# Fitting a minibinder to an enterococcal glycerophosphotransferase

How can a small protein cover greasy side chains while also accommodating the charged ones among them? That is the problem posed by a largely helical site on Enterococcus CDP-glycerol:poly(glycerophosphate) glycerophosphotransferase, where aromatic and sulfur-containing residues lie among arginines, lysines and a glutamate. All structures and binding effects here are predicted by computer, and none is measured.

Target sequence: MFDVKNAYLAFLASRAKKHTLNKRVCYLLSFADNDGGAIDALQQQYGTDFLLAYTPQMTEVAKSYAAKGVVITPFSPRAFCMERSWRQIASCQIIIADNYYPELAALSQPQRKIIQIWHATGALKAFGWQDPKTKKRSQADQVRFQKVYGSLTDIVVGSQAMGKVFEAAYHIDPARVRYLGAPRTDVLQPTALAITVLTAEPTTVLYVPTYRDSLEEMRTVLTSAFRAFQNSDMQVLVKLHPHLARQLSDVKTPTNVRLVTGNLLALFDQSEYLVTDYSSCVFDFMLRRPGQGICLYCPDLEHYADTTGLQPDFKVDWQPWLAQSSEELAVKLQAASQPNNEKTETLLLQQQALSQKWQEYNTGQAVEGLLALVDRYLQTENS

Starting binder, 64 residues: MTVDEYLEFQDRFIKFLATNDKEKAKEAIEEIKDPEMREEMMEDLDEVFDFYWKYKDELEELFQ

Each mutant is made from, and compared with, the best design so far, initially the starting binder. Mutations are always in the binder.

## Mutant 1

Problem: Val3 touches the target's Lys63 and Ile72, Gln10 touches its Ala79 and Met82, and Glu40 pairs with its Arg84 and rests against its Arg87. What follows from Val3 to Phe, Gln10 to Ser and Glu40 to Asp?

Solution: Computed binding goes down sharply, and no reliable pose emerges. Added bulk at 3 or shorter reach at 10 and 40 could be responsible.

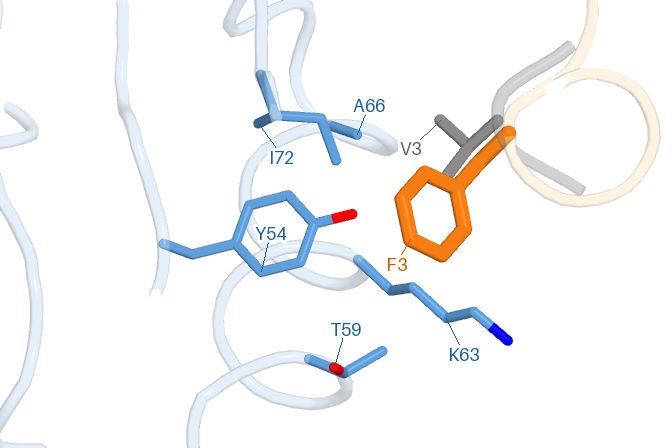
Val3 to Phe near the target's Lys63 and Ile72, with the old side chain gray, the new one orange and target residues blue. Here and below, any dashes link polar atoms that lie close in one sampled model; a bond that most other predictions lack is treated as absent in the text.

## Mutant 2

Problem: Tyr6 lies against the target's Pro74, Met82 and Arg84 and hydrogen-bonds to its Ser85, while Tyr52 grazes its Cys81. How do Tyr6 to Met and Tyr52 to Val fare?

Solution: The modelled interface deteriorates. Met6 touches the target's Glu83 instead, and Val52 still grazes Cys81. Neighboring contacts rearrange, with the binder's Phe9 leaving the target's Met82. Losing tyrosine's ring and hydroxyl at 6 is a plausible cause.

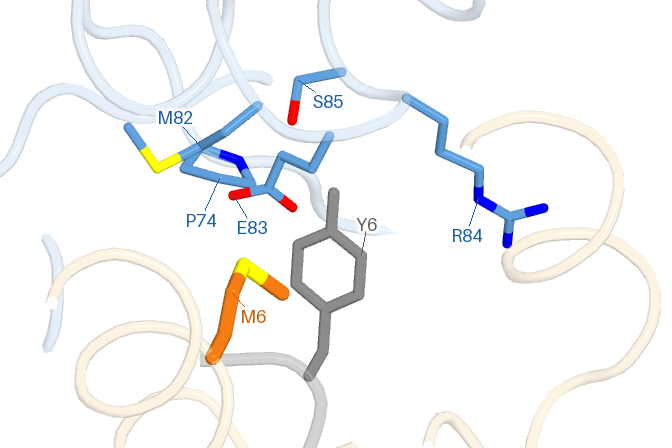
Tyr6 to Met with the target's Pro74, Met82, Glu83, Arg84 and Ser85.

## Mutant 3

Problem: Gln10 meets the target's Ala79 and Met82, Leu62 its Val4 and Tyr8, and Phe63 its Pro77, Arg78 and Cys81. What happens with Gln10 to Gly, Leu62 to Pro and Phe63 to Leu?

Solution: Predicted affinity decreases greatly, and the binder cannot be placed with confidence. Glycine and proline both tend to destabilize helices, which may matter here.

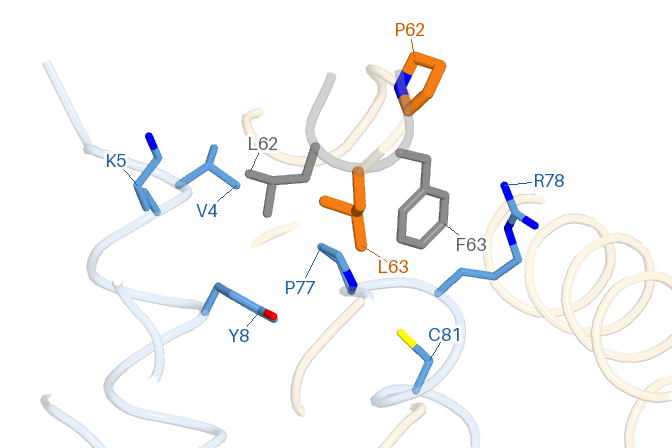
Leu62 to Pro and Phe63 to Leu near the target's Val4, Tyr8, Pro77, Arg78 and Cys81.

## Mutant 4

Problem: Phe9 and Phe13 rest on the target's Met82, and Glu58 on its Phe2 and Val4. What do Phe9 to Tyr, Phe13 to Tyr and Glu58 to Leu bring?

Solution: The modelled interface deteriorates severely, leaving no dependable pose. Without new contacts to inspect, the cause stays open.

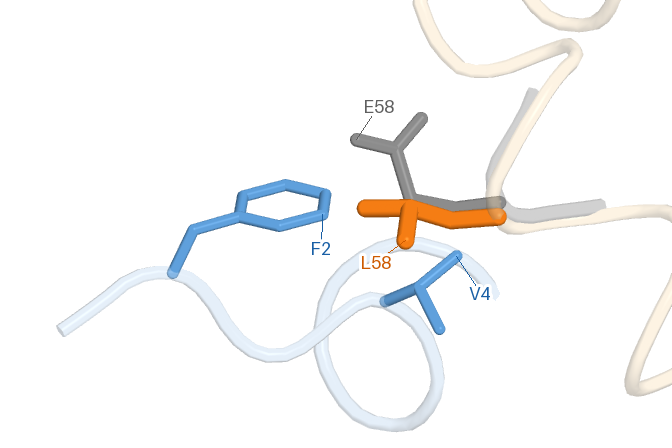
Glu58 to Leu beside the target's Phe2 and Val4.

## Mutant 5

Problem: Lys26, in the second helix, has no lasting target contact, while Phe63 meets the target's Pro77, Arg78 and Cys81. What results from Lys26 to Arg and Phe63 to Leu?

Solution: Predicted affinity increases, and both mutations are carried forward. Leu63 keeps those partners and adds a backbone hydrogen bond to Arg78, and the binder's Phe13 now reaches Cys81. Arg26 stays clear of the target. The smaller leucine may let the helix end settle closer, though its effect is not isolated. Mutant 3 also carried it, so that decline probably reflects the accompanying mutations.

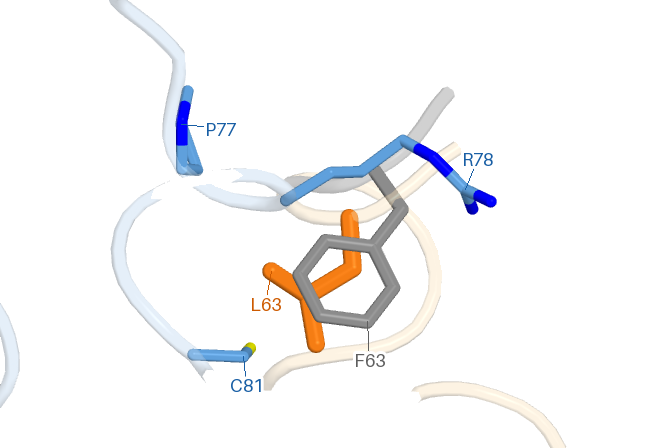
Phe63 to Leu with the target's Pro77, Arg78 and Cys81.

## Mutant 6

Problem: Gln10 now touches the target's Arg78, Ala79 and Met82, and Phe13 its Cys81 and Met82; Lys15 has no regular partner there. How does the binder respond to Gln10 to Ile, Phe13 to Tyr and Lys15 to Asp?

Solution: Computed binding goes down. The mutated positions keep their contacts, while the binder's distant Tyr55 loses the target's Val4. These contacts offer little explanation.

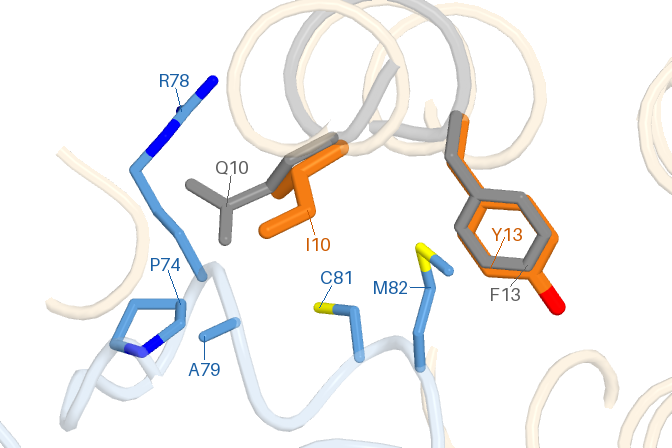
Gln10 to Ile and Phe13 to Tyr near the target's Arg78, Ala79, Cys81 and Met82.

## Mutant 7

Problem: Leu7 leans on the target's Pro74, and Phe13 on its Cys81 and Met82. What is the effect of Leu7 to Gln and Phe13 to Ile?

Solution: A large decrease in predicted affinity follows. Gln7 holds no steady contact, Ile13 keeps only Met82, and the binder's Leu63 stops packing against the target's Pro77 and Arg78. A polar residue at 7 and a shorter one at 13 probably leave nonpolar surface uncovered.

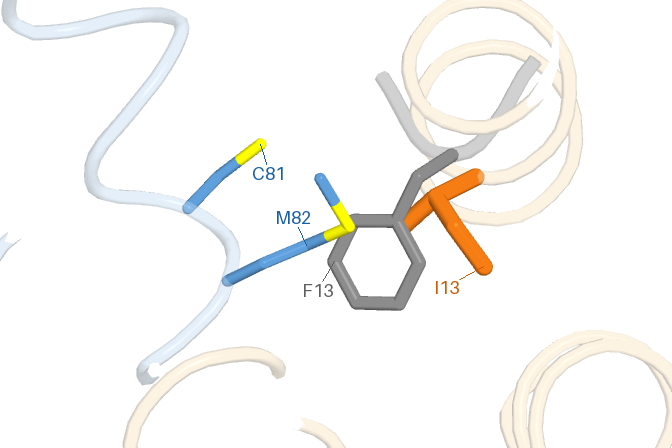
Phe13 to Ile beside the target's Cys81 and Met82.

## Mutant 8

Problem: Phe13 covers the target's Cys81 and Met82, and Val48 its Phe11 and Cys81. Where do Phe13 to Arg and Val48 to Leu lead?

Solution: Computed binding goes down steeply. Arg13 hydrogen-bonds to the target's Met82 backbone and pairs with its Glu83, while Leu48 keeps valine's partners. The binder shifts, however, and its Val3 and Asp4 leave the target's Lys63. The new polar bonds apparently cannot repay the lost packing.

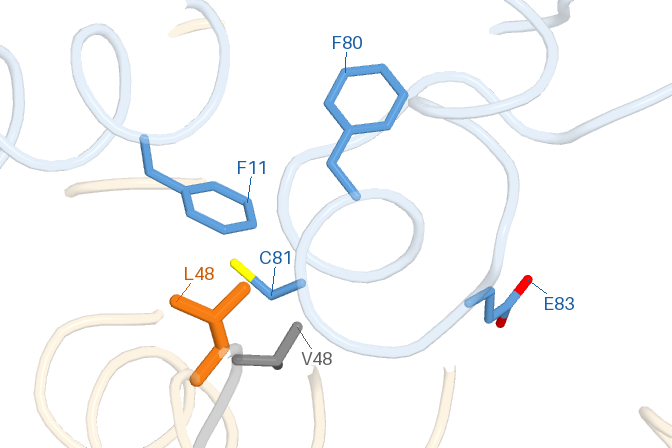
Val48 to Leu among the target's Phe11, Phe80, Cys81 and Glu83.

## Mutant 9

Problem: Tyr6 hydrogen-bonds to the target's Ser85 and shares its Pro74 with Leu7. Asp44 pairs with the target's Arg15 but sits near its like-charged Glu83. What comes of Tyr6 to Phe, Leu7 to Phe and Asp44 to Glu?

Solution: The modelled interface deteriorates markedly. On the target, Phe6 loses Ser85 and Arg84, Phe7 trades Pro74 for Tyr54, and Glu44 switches to Lys18 while remaining near Glu83. The missing hydroxyl and extra bulk may both unseat the first helix.

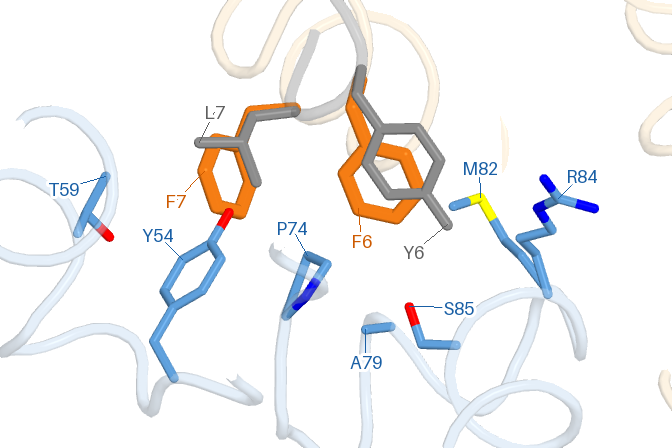
Tyr6 to Phe and Leu7 to Phe near the target's Tyr54, Pro74, Met82 and Ser85.

## Mutant 10

Problem: Asp11 forms a salt bridge with the target's Arg78, which the terminal Gln64 only brushes. What do Asp11 to Trp and Gln64 to Pro do?

Solution: Predicted affinity decreases sharply, with no trustworthy pose. Tryptophan cannot replace the negative charge facing Arg78, a likely cost, though the proline may contribute.

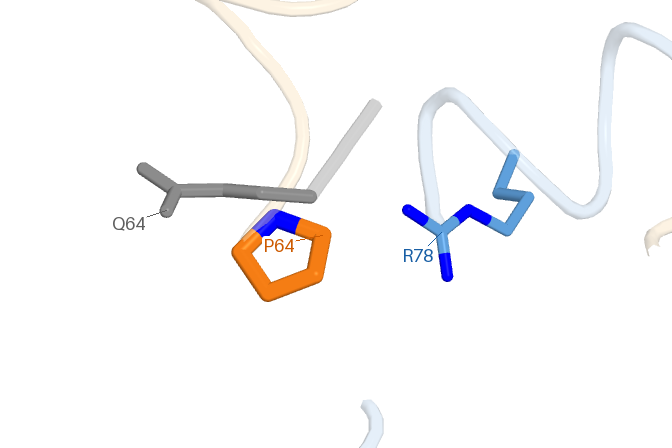
Gln64 to Pro beside the target's Arg78.

## Mutant 11

Problem: Tyr6 contacts the target's Pro74, Met82, Arg84 and Ser85, and Asp11 pairs with its Arg78. How do Tyr6 to Arg and Asp11 to Tyr compare?

Solution: Computed binding goes far down. Arg6 hydrogen-bonds to the target's Thr73, Gln88 and Ile72 backbone and pairs with its Glu83, but Tyr11 hardly reaches Arg78. The pose moves, and the binder's Phe9 leaves the target's Met82. As in mutant 8, an arginine's new bonds seem a poor exchange for the original fit.

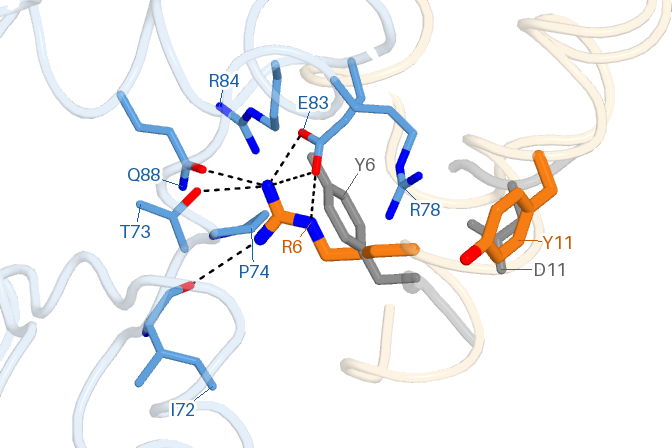
Tyr6 to Arg and Asp11 to Tyr with the target's Ile72, Thr73, Arg78, Glu83 and Gln88.

## Mutant 12

Problem: Phe13 touches the target's Cys81 and Met82, Asp44 pairs with its Arg15 close to its Glu83, and Lys56 makes no stable target contact. What happens with Phe13 to Tyr, Asp44 to Thr and Lys56 to Arg?

Solution: The modelled interface improves, and this mutant becomes the best design so far. Thr44 gives up Arg15 but still touches Glu83, Tyr13 keeps the ring's contacts, and Arg56 remains unengaged. The binder's Tyr6 gains a hydrogen bond to the target's Ser85 backbone, and its Asp34 pairs with the target's Arg84. Relief of charge repulsion at 44 is a plausible reason, though not isolated. Tyr13 also appeared in mutants 4 and 6, so it may simply be tolerated.

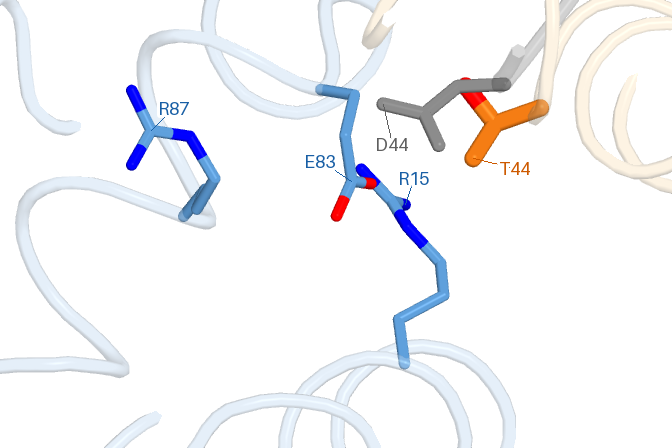
Asp44 to Thr among the target's Arg15, Glu83 and Arg87.

## Mutant 13

Problem: Gln10 rests against the target's Ala79 and Met82, and Ile14 against its Arg78 and Cys81. What follows from Gln10 to Ile and Ile14 to Tyr?

Solution: Predicted affinity decreases substantially. Ile10 adds Arg78 to its partners, while Tyr14 keeps Arg78 but loses Cys81. The ring may fit poorly, although Ile10, also present in mutant 6, could share responsibility.

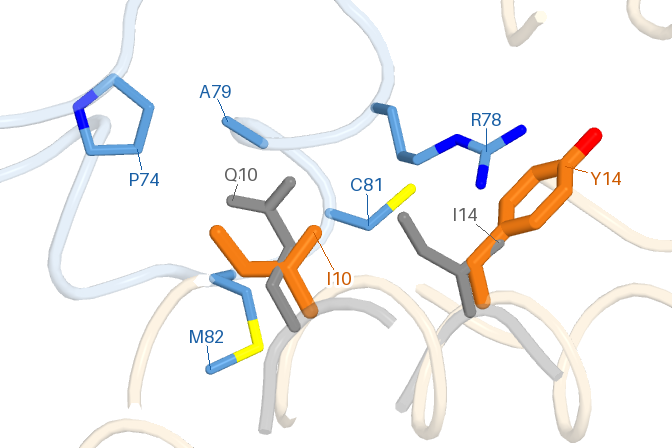
Gln10 to Ile and Ile14 to Tyr near the target's Arg78, Ala79, Cys81 and Met82.

## Mutant 14

Problem: Ile14 contacts the target's Arg78 and Cys81, and Met41 its Met82. How do Ile14 to Thr and Met41 to Ala fare?

Solution: Computed binding goes down heavily, and the binder's placement becomes uncertain. Both side chains shrink, probably leaving gaps over the target's nonpolar patch.

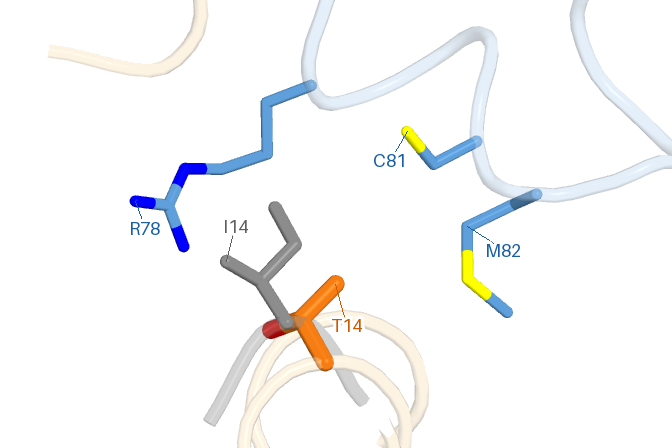
Ile14 to Thr with the target's Arg78, Cys81 and Met82.

## Mutant 15

Problem: Ile14 meets the target's Arg78 and Cys81, Leu17 its Cys81, and Met41 its Met82. What results from Ile14 to Met, Leu17 to Phe and Met41 to Leu?

Solution: The modelled interface deteriorates greatly, and no convincing pose is found. All the replacements are hydrophobic, suggesting that shape matters here as well as greasiness.

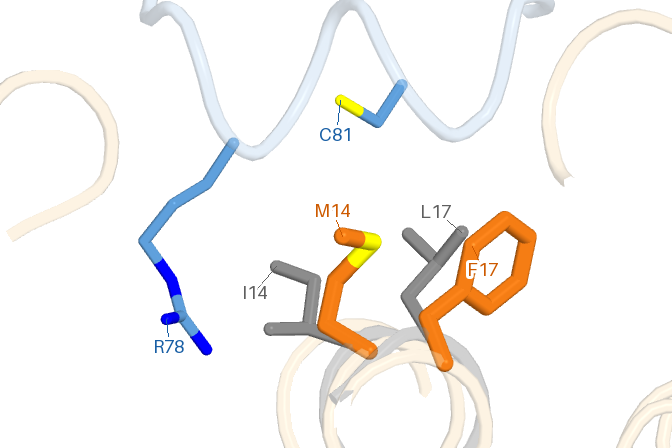
Ile14 to Met and Leu17 to Phe beside the target's Arg78 and Cys81.

## Mutant 16

Problem: Glu40 forms a salt bridge with the target's Arg87, and Tyr52 touches its Cys81. What is the effect of Glu40 to Arg and Tyr52 to Phe?

Solution: Predicted affinity decreases steeply, without a reliable pose. Arg40 would face positive target residues, so repulsion is a reasonable guess, though the hydroxyl lost at 52 may also matter.

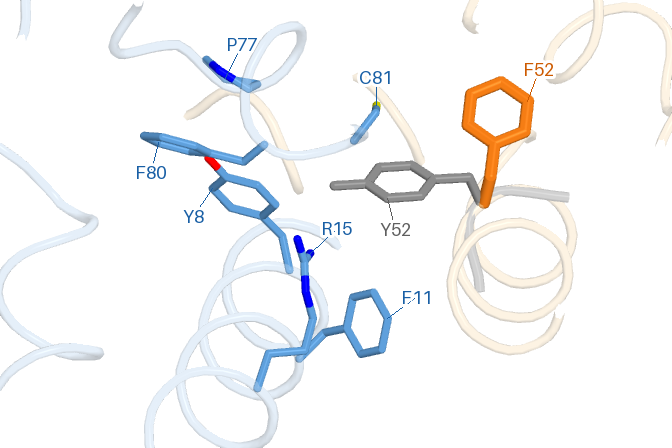
Tyr52 to Phe, laid onto the earlier design's pose, near the target's Tyr8, Phe11, Pro77 and Cys81.

## What this target wants

The best design overall is mutant 12, whose predicted affinity is far above the starting binder's and whose modelled interface is confident. It carries Phe13 to Tyr, Lys26 to Arg, Asp44 to Thr, Lys56 to Arg and Phe63 to Leu.

Final binder: MTVDEYLEFQDRYIKFLATNDKEKAREAIEEIKDPEMREEMMETLDEVFDFYWKYRDELEELLQ

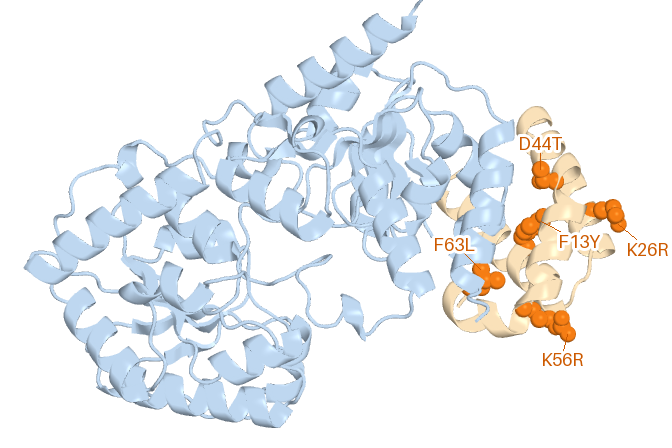
The final complex, with the target pale blue, the binder pale orange and side chains that differ from the start as orange spheres.

The predictions favor closely fitted nonpolar cover for the target's Cys81 and Met82, supplied by the binder's Phe9, an aromatic ring at 13, Ile14, Leu17, Met41, Val48 and Leu63. They favor keeping Gln10 beside this patch, Leu7 on the target's Pro74, and Tyr6, whose ring packs while its hydroxyl can hydrogen-bond. The binder's Phe51 and Tyr55, never varied, cover the target's first helix.

Around this core, the models favor acidic binder residues facing positive target residues: Asp4 with Lys63, Asp11 with Arg78, Asp34 with Arg84, Glu36 and Glu40 with Arg87, and Glu47 with Lys18. At binder position 44, beside the target's Glu83, a small neutral side chain appears preferable.

Because mutations always came in groups, individual preferences remain inferences. On that basis, the predictions argue against exchanging interface rings for arginine, reshaping the hydrophobic core, removing the charges at binder positions 11 and 40, and putting glycine or proline into the contact helices.